# Nanobody substitutions at the interface with ScmD

The target was the bacterial SynChlorMet cassette protein ScmD.

Target sequence: MNRTDRPIANPIVVLREEFDDWAVLFNPDTAAAVGINPVGVAIWKRMDGKRSLKEIVLEIKTSFEDAPEAALEEITAFVDKLAEHGYVGYELKDDTDHRTI

Starting nanobody, numbered sequentially along the chain: QVQLVESGGGLVQPGGSLRLSCAASGFSFRLFSMNWVRQPPGKGLEWVSGISGDGRTTVYADSVEGRFTIIRDNDKKMVYLQMTSLKTEDTAVYYCAKDNGFFAPRRGADFDHEGQGTQVTVSS

Predicted starting complex, target first:
């Protein structure tokens, strides 16, 4: 994934936050589920198609002290894993007319 | 480069206690779940316990729940495993392992370990 890409959480996926501060992303169509930690929840909530990956990284670094130089790579890997399994898509904001059928 | 250095193992009698330590460097420690895995003599890796990056979520294998406690210190980049009521079946090399990104810790996942581990031997 490119740092200028604007990830979008798949709207069919349900976020269920648990009592112990971790959460489950659940796809009700396939019954697939994956657990994410509190930082993962913060990243998930920012994938609205309006924030680039770079902007998400900056906001996470502000919310969680001690974010190191490798935070871009680590957050990129997380979002890529979610996209591989259908939890995330991408919107190309600089070429908005490329949503062809 | 990810580096994980385990210590605190030793020889202990059944019913005894030990505290294992893991020093971490080379990655965004507080952003990752951390785990303890173990390798009993002549067997494959077995997941033991996991802890979320902020330390608020812990999970345990059934065989150790109630006896082991996982703790982390994000300021010192340390993970600990407090073991009590040790049994001979707890004999193993113990490794700490970094989780796969920001996913919750979960039992049964495949883990790559980076360190040499620390030997725990429970014997009378």
């Amino acid at each position: 994934m490119n740092r200028t890409d604007r990830p979008i959480a798949n709207p069919i996926v349900v976020l269920r936050e648990e009592f112990d501060d971790w959460a489950v992303l659940f796809n009700p169509d396939t019954a697939a589920a994956v657990g994410i930690n509190p930082v993962g929840v913060a990243i998930w909530k920012r994938m609205d198609g309006k924030r680039s990956l770079k902007e998400i990284v900056l906001e996470i670094k502000t919310s969680f002290e001690d974010a190191p130089e490798a935070a871009l790579e680590e957050i990129t890997a997380f979002v890529d894993k979610l996209a591989e399994h259908g939890y995330v898509g991408y919107e190309l904001k600089d070429d908005t007319d490329h949503r062809t059928i | 480069q990810v580096q994980l250095v385990e210590s605190g193992g030793g020889l202990v009698q059944p019913g005894g206690s030990l505290r294992l330590s893991c020093a971490a460097s080379g990655f965004s420690f507080r952003l990752f779940s951390m785990n303890w895995v173990r390798q009993p003599p002549g067997k494959g890796l077995e997941w033991v316990s996991g802890i979320s990056g902020d330390g608020r979520t812990t999970v345990y294998a059934d065989s150790v729940e109630g006896r082991f406690t996982i703790i982390r210190d994000n300021d010192k980049k340390m993970v600990y495993l407090q073991m009590t009521s040790l049994k001979t079946e707890d004999t193993a090399v113990y490794y700490c392992a970094k989780d796969n990104g920001f996913f919750a810790p979960r039992r049964g996942a495949d883990f790559d370990h980076e360190g040499q581990g620390t030997q725990v031997t429970v014997s009378s």

All structures and binding outcomes described here were predicted by computation, and none has experimental support.

## Trial 1: L31M and F103N

The starting nanobody, the first baseline, received L31M in CDR1 and F103N in CDR3. L31 had rested against target V39 and P68, and F103 against target V34, I36, F78, K81 and L82. The pair was predicted to diminish binding. The variant could not be placed reliably on ScmD. A polar amide probably suited the largely hydrophobic site of F103 poorly, although the two effects were not separated.

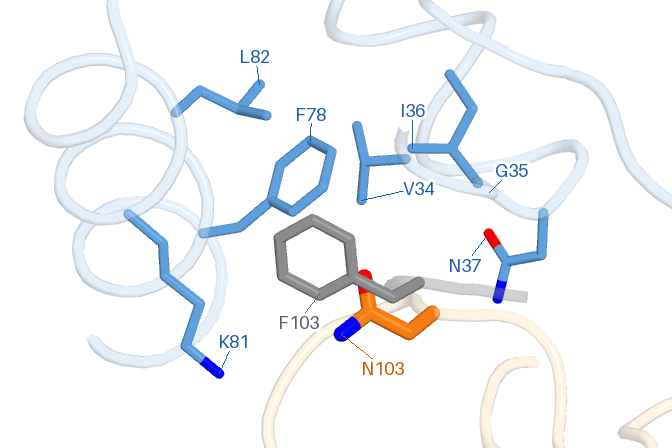
F103N near target V34, I36, F78 and L82, with the old side chain in gray, the new one in orange and target residues in blue. In every panel, a dashed line is a polar contact in that particular model; a bond that most other predictions lack is treated as absent in the text.

## Trial 2: F102M

F102M replaced a CDR3 ring that lay among the target's helical residues V39, I43, E74, I75 and F78, beside a backbone hydrogen bond to target N37. The variant scored below the baseline, and no dependable binding mode emerged. Methionine is hydrophobic, but its flexible chain may have filled this site less well than a flat ring.

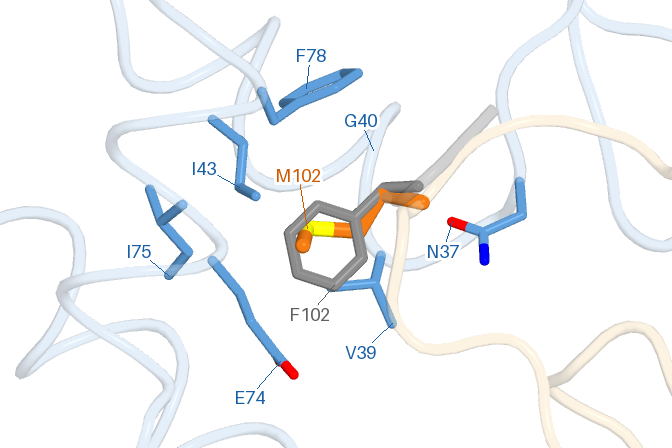
F102M among target V39, I43, I75 and F78.

## Trial 3: F102N

F102N put a small amide in place of the same ring between the target helices. This was predicted to destabilize the complex. The binder's position became uncertain, plausibly because asparagine offers little nonpolar surface and is costly to bury.

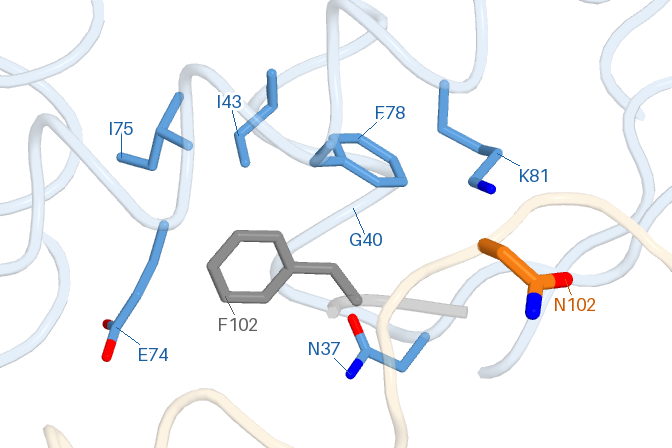
F102N, overlaid on the baseline pose, near target N37, I43, I75 and F78.

## Trial 4: P105N

P105N altered a CDR3 proline that had no persistent contact with ScmD. The substitution was predicted to be harmful, and the model gave no clear arrangement of the partners. Contacts did not explain this, but proline restricts the backbone and may have held binder residues 102–104 in place.

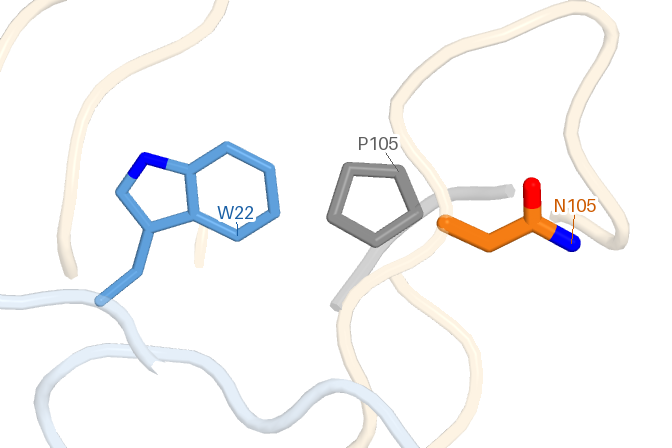
P105N beside target W22.

## Trial 5: S28I

In CDR1, S28I replaced a serine that touched target P68 and hydrogen-bonded to target E74. The variant was predicted to diminish binding, though with some doubt. Its placement was unresolved; a bulky, branched side chain may have been hard to accommodate beside the target loop.

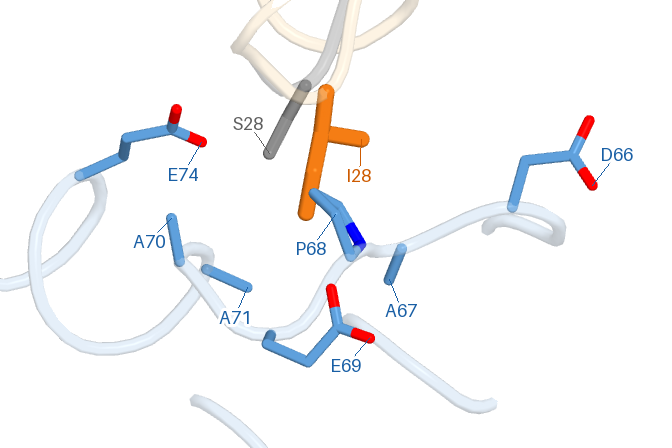
S28I, superposed on the baseline pose, near target D66, P68 and E74.

## Trial 6: R30P

Binder R30 lay against target D66, formed a salt bridge with it and hydrogen-bonded to the backbone of target E65. With R30P, the design scored below the baseline. No trustworthy geometry was obtained. Losing a positive charge near this acidic loop, or constraining CDR1 with proline, could have been responsible.

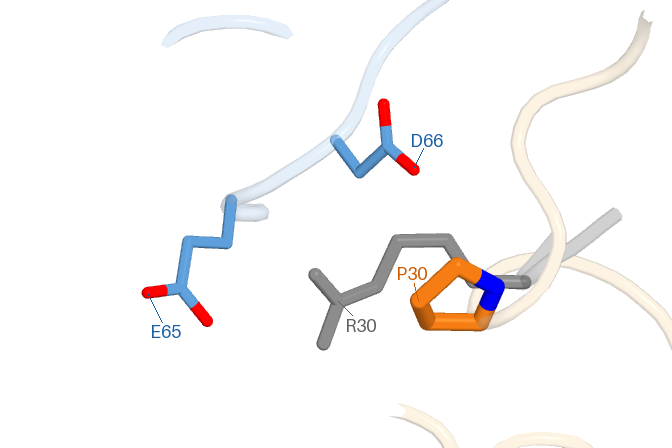
R30P beside target E65 and D66.

## Trial 7: R56T

R56T changed a CDR2 arginine that formed a salt bridge with target D21. It was predicted to destabilize the complex, and the binder's orientation was left in doubt. Short, neutral threonine presumably could not reproduce the attraction to this acidic patch.

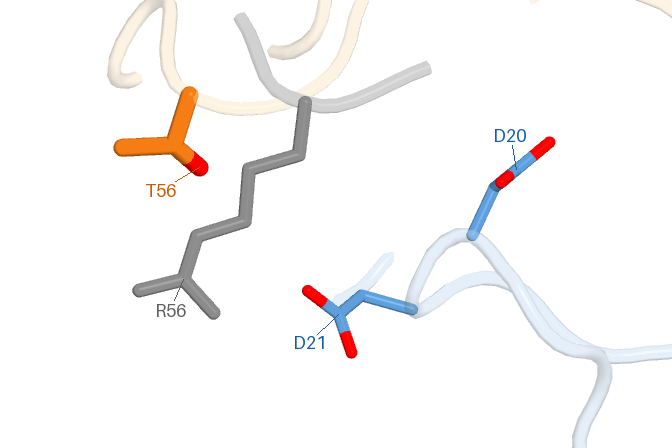
R56T near target D20 and D21.

## Trial 8: L31W

L31W enlarged the CDR1 side chain that touched target V39 and P68. It was predicted to boost binding greatly and became part of the baseline.

W31 kept both contacts and reached target I60, F64 and A67. Its side chain hydrogen-bonded to the backbone of target E65, and its backbone to target N37. The indole probably suited this site by combining a broad nonpolar face with a hydrogen-bond donor. Elsewhere, binder S28 exchanged its hydrogen bonds to target E74 for one to the D66 backbone, and binder R56 gained a salt bridge with target D20.

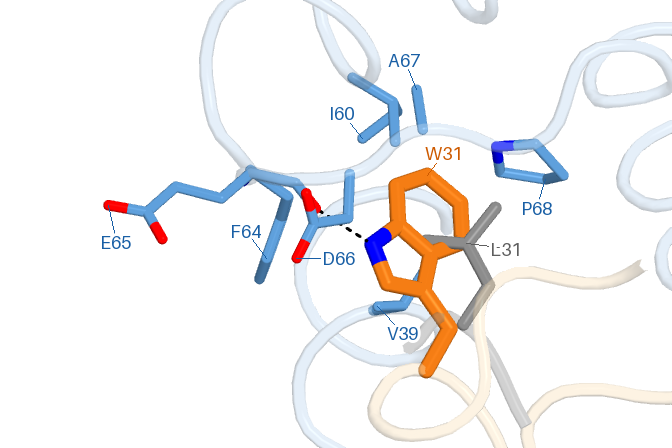
L31W among target V39, I60, F64, E65 and P68.

## Trial 9: S28I and F32H

S28I was next combined with F32H. S28 now touched target D66 and P68 and bonded to the D66 backbone, while F32 leaned on target E74. Together, the substitutions were predicted to be harmful. H32 hydrogen-bonded to E74, but I28 retained only packing against D66. Binder W31 lost its contacts with target E65, A67 and P68, suggesting that the pair had disturbed the neighboring tryptophan.

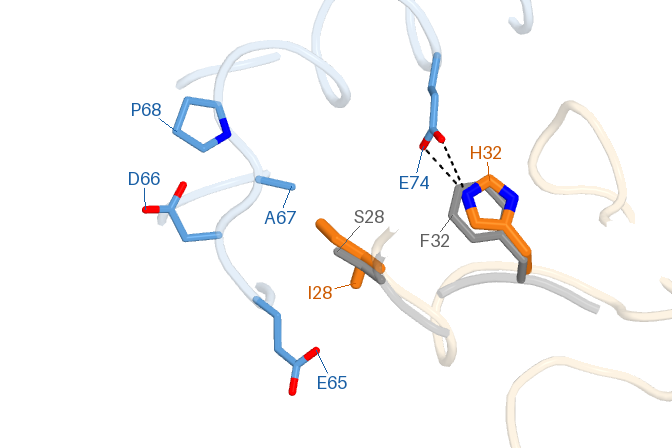
S28I and F32H near target D66, P68 and E74.

## Trial 10: S28G

S28G removed the serine side chain lying against target D66 and P68. This variant scored above the baseline and replaced it. G28 only grazed those residues, so added contacts did not explain the gain. Glycine's small size and backbone freedom may have let CDR1 settle more comfortably against the target loop.

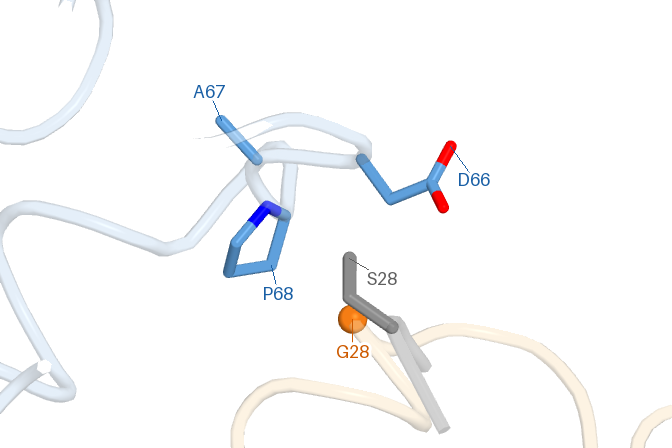
S28G beside target D66, A67 and P68.

## Trial 11: P105F

In the current baseline, binder P105 rested on target W22. P105F was predicted to destabilize the complex severely. The new ring found no lasting target contact, although binder F103 and A104 gained contacts with target L82 and I36, respectively. As with asparagine, the likely cost was the loss of proline's control over the loop's shape.

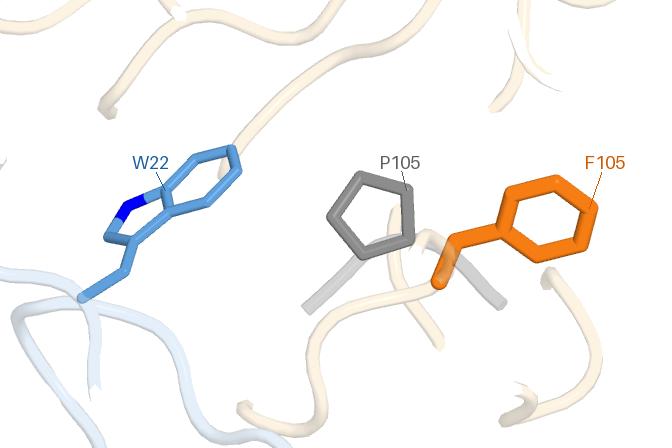
P105F next to target W22.

## Trial 12: N100S and F102Y

N100S altered a CDR3 residue that only brushed target K81, while F102Y added a hydroxyl to the ring between the target helices. The combination was predicted to diminish binding. Both new residues kept their predecessors' contacts, but binder K98 lost its salt bridge with target E74. That loss, or a hydroxyl in nonpolar surroundings, may have mattered; neither substitution was tested alone.

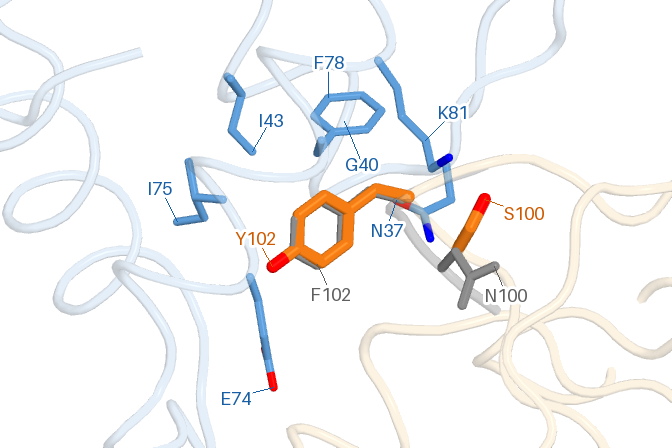
F102Y and N100S near target I43, E74, F78 and K81.

## Trial 13: W31N and N100D

W31N replaced the indole lying against target V39, I60 and the F64–P68 loop, and N100D introduced a negative charge at the slight contact with target K81. The variant scored far below the baseline. N31 kept only the backbone hydrogen bond to target N37, and D100 had no consistent partner. Lost tryptophan packing was the likeliest cause, though the aspartate may have contributed.

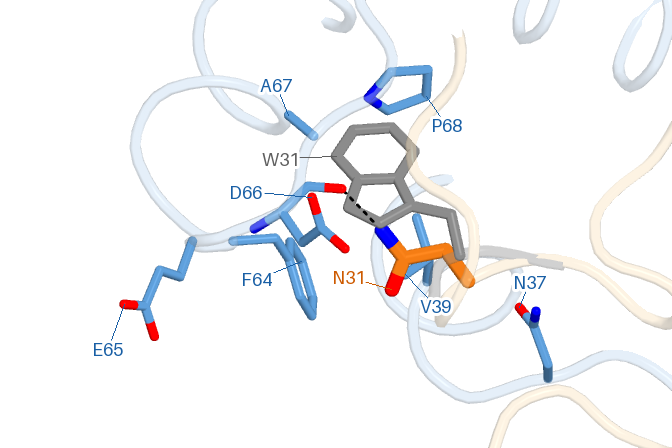
W31N among target N37, V39, F64 and P68.

## Trial 14: F103V

F103V shortened the side chain that covered target V34, I36, F78 and K81. It was predicted to diminish binding sharply. V103 made only glancing contact with target residues 34–37. Hydrophobicity alone appeared insufficient, as valine lacked the reach to span the target's strand and helix.

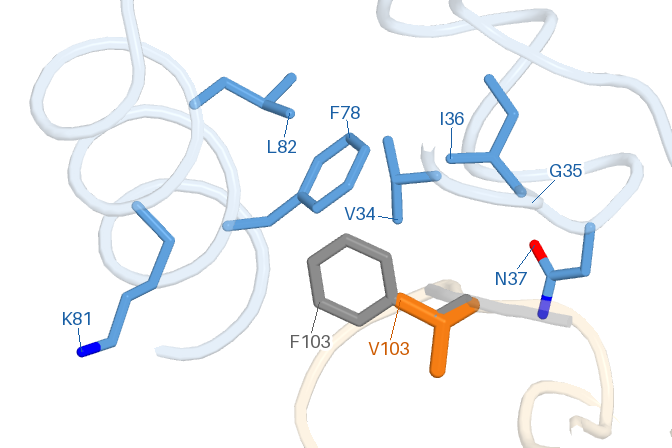
F103V near target V34, I36, F78 and K81.

## Trial 15: K98A and F102G

K98A removed the lysine paired with target E74, and F102G removed the ring contacting target V39, I43, E74, I75 and F78. The pair was predicted to be very harmful. No reliable bound structure resulted. Lost charge pairing, an emptied hydrophobic site and a looser CDR3 could all have contributed.

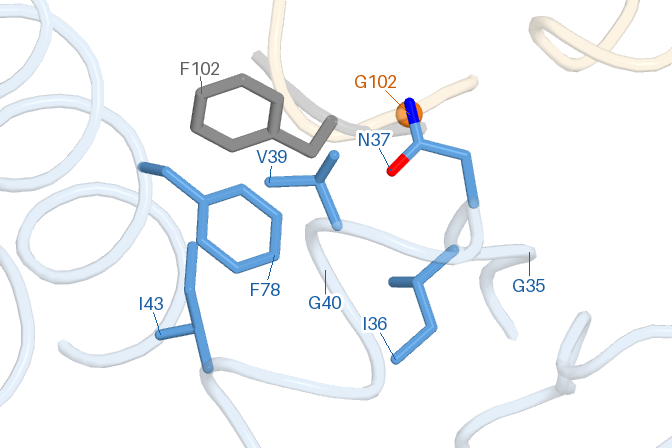
F102G near target N37, V39, I43 and F78.

## Trial 16: W31F

W31F put a smaller aromatic ring in place of the indole that reached target I60 and bonded to the target E65 backbone. The design scored below the baseline. F31 preserved packing against target V39, F64 and D66–P68 but lost the I60 and E65 interactions, suggesting that tryptophan's length and ring NH added to what an aromatic face supplied.

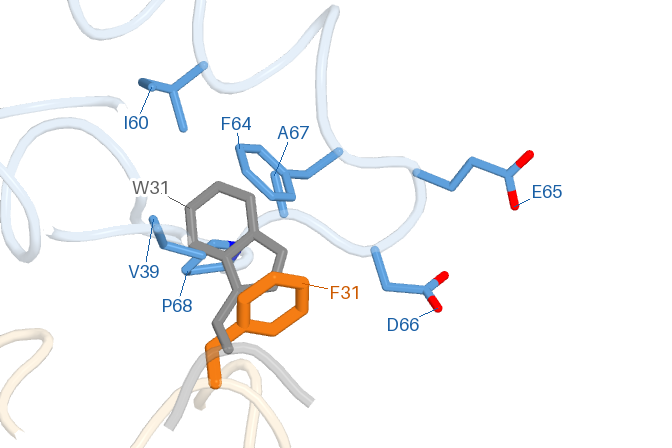
W31F among target V39, I60, F64 and E65.

## Trial 17: F27L and D54S

F27L changed a CDR1 residue that scarcely met target P68, and D54S changed a CDR2 aspartate close to the like-charged target D20. The pair was predicted to stabilize the complex, and both substitutions were carried forward.

S54 hydrogen-bonded to target D21, while L27 only skimmed target residues 66–69. Binder G28 gained backbone hydrogen bonds with target D66, and binder F32 gained contact with target P68. Relief of charge repulsion and a closer fit of CDR1 were both plausible causes, but their shares could not be separated.

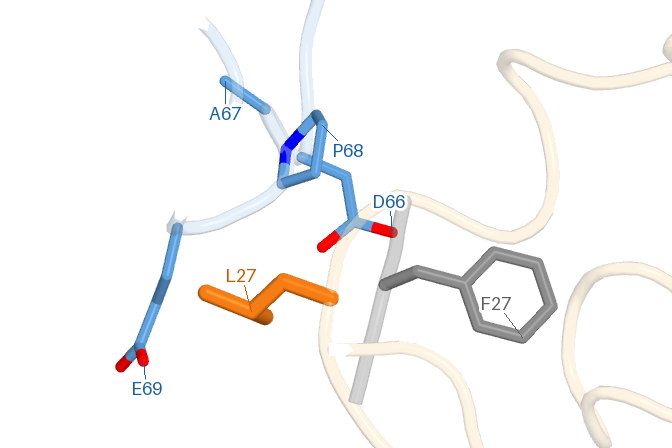
F27L beside target D66, A67, P68 and E69.

## Trial 18: F32R

F32R introduced a positive charge where the binder's ring lay against target P68 and E74. It was predicted to diminish binding. R32 formed a salt bridge with E74, but binder K98 lost its own, and the ring's packing disappeared. The substitution apparently gave up nonpolar contact merely to exchange one ion pair for another.

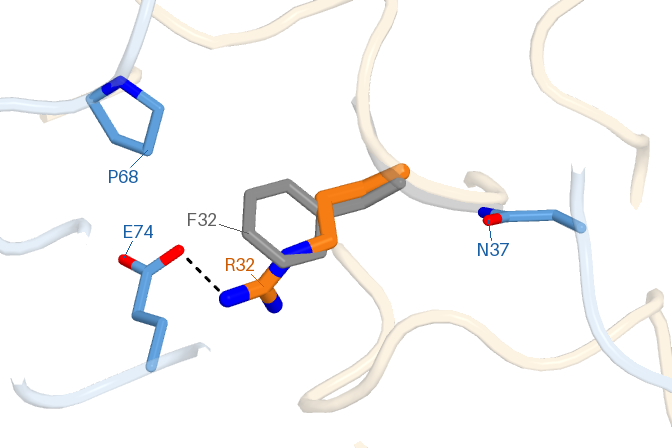
F32R near target N37, P68 and E74.

## The resulting design

The best design carried F27L, S28G, L31W and D54S. It scored far above the starting nanobody, and its interface was predicted with confidence.

Final sequence: QVQLVESGGGLVQPGGSLRLSCAASGLGFRWFSMNWVRQPPGKGLEWVSGISGSGRTTVYADSVEGRFTIIRDNDKKMVYLQMTSLKTEDTAVYYCAKDNGFFAPRRGADFDHEGQGTQVTVSS

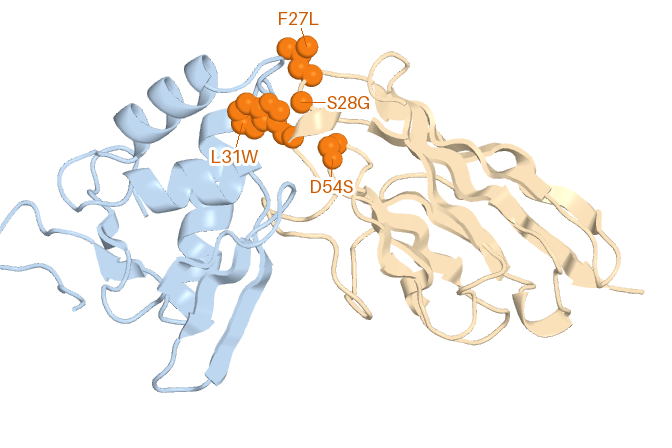
The final complex, with ScmD in pale blue, the nanobody in pale orange and side chains that differ from the start as orange spheres.

The predictions favored large aromatic anchors on the binder: tryptophan at 31 against target V39, I60 and the F64–P68 loop, phenylalanine at 102 between the target helices, and phenylalanine at 103 spanning strand and helix. Around these they favored glycine at 28, phenylalanine at 32 and proline at 105, with the backbones of binder F102 and A104 bonding to target N37 and G35.

The target's acidic residues were matched by polar or positive partners: binder S52, S54 and T57 at D21, and binder K98 at E74. Arginines 30 and 56 were preferred to the replacements tried, although neither held a steady contact in the final model. The predictions argued against shrinking the anchors or making them polar, replacing P105, and trading F32 for a competing charge. More tentatively, they disfavored bulk at binder position 28 and a negative charge near target D20 and D21.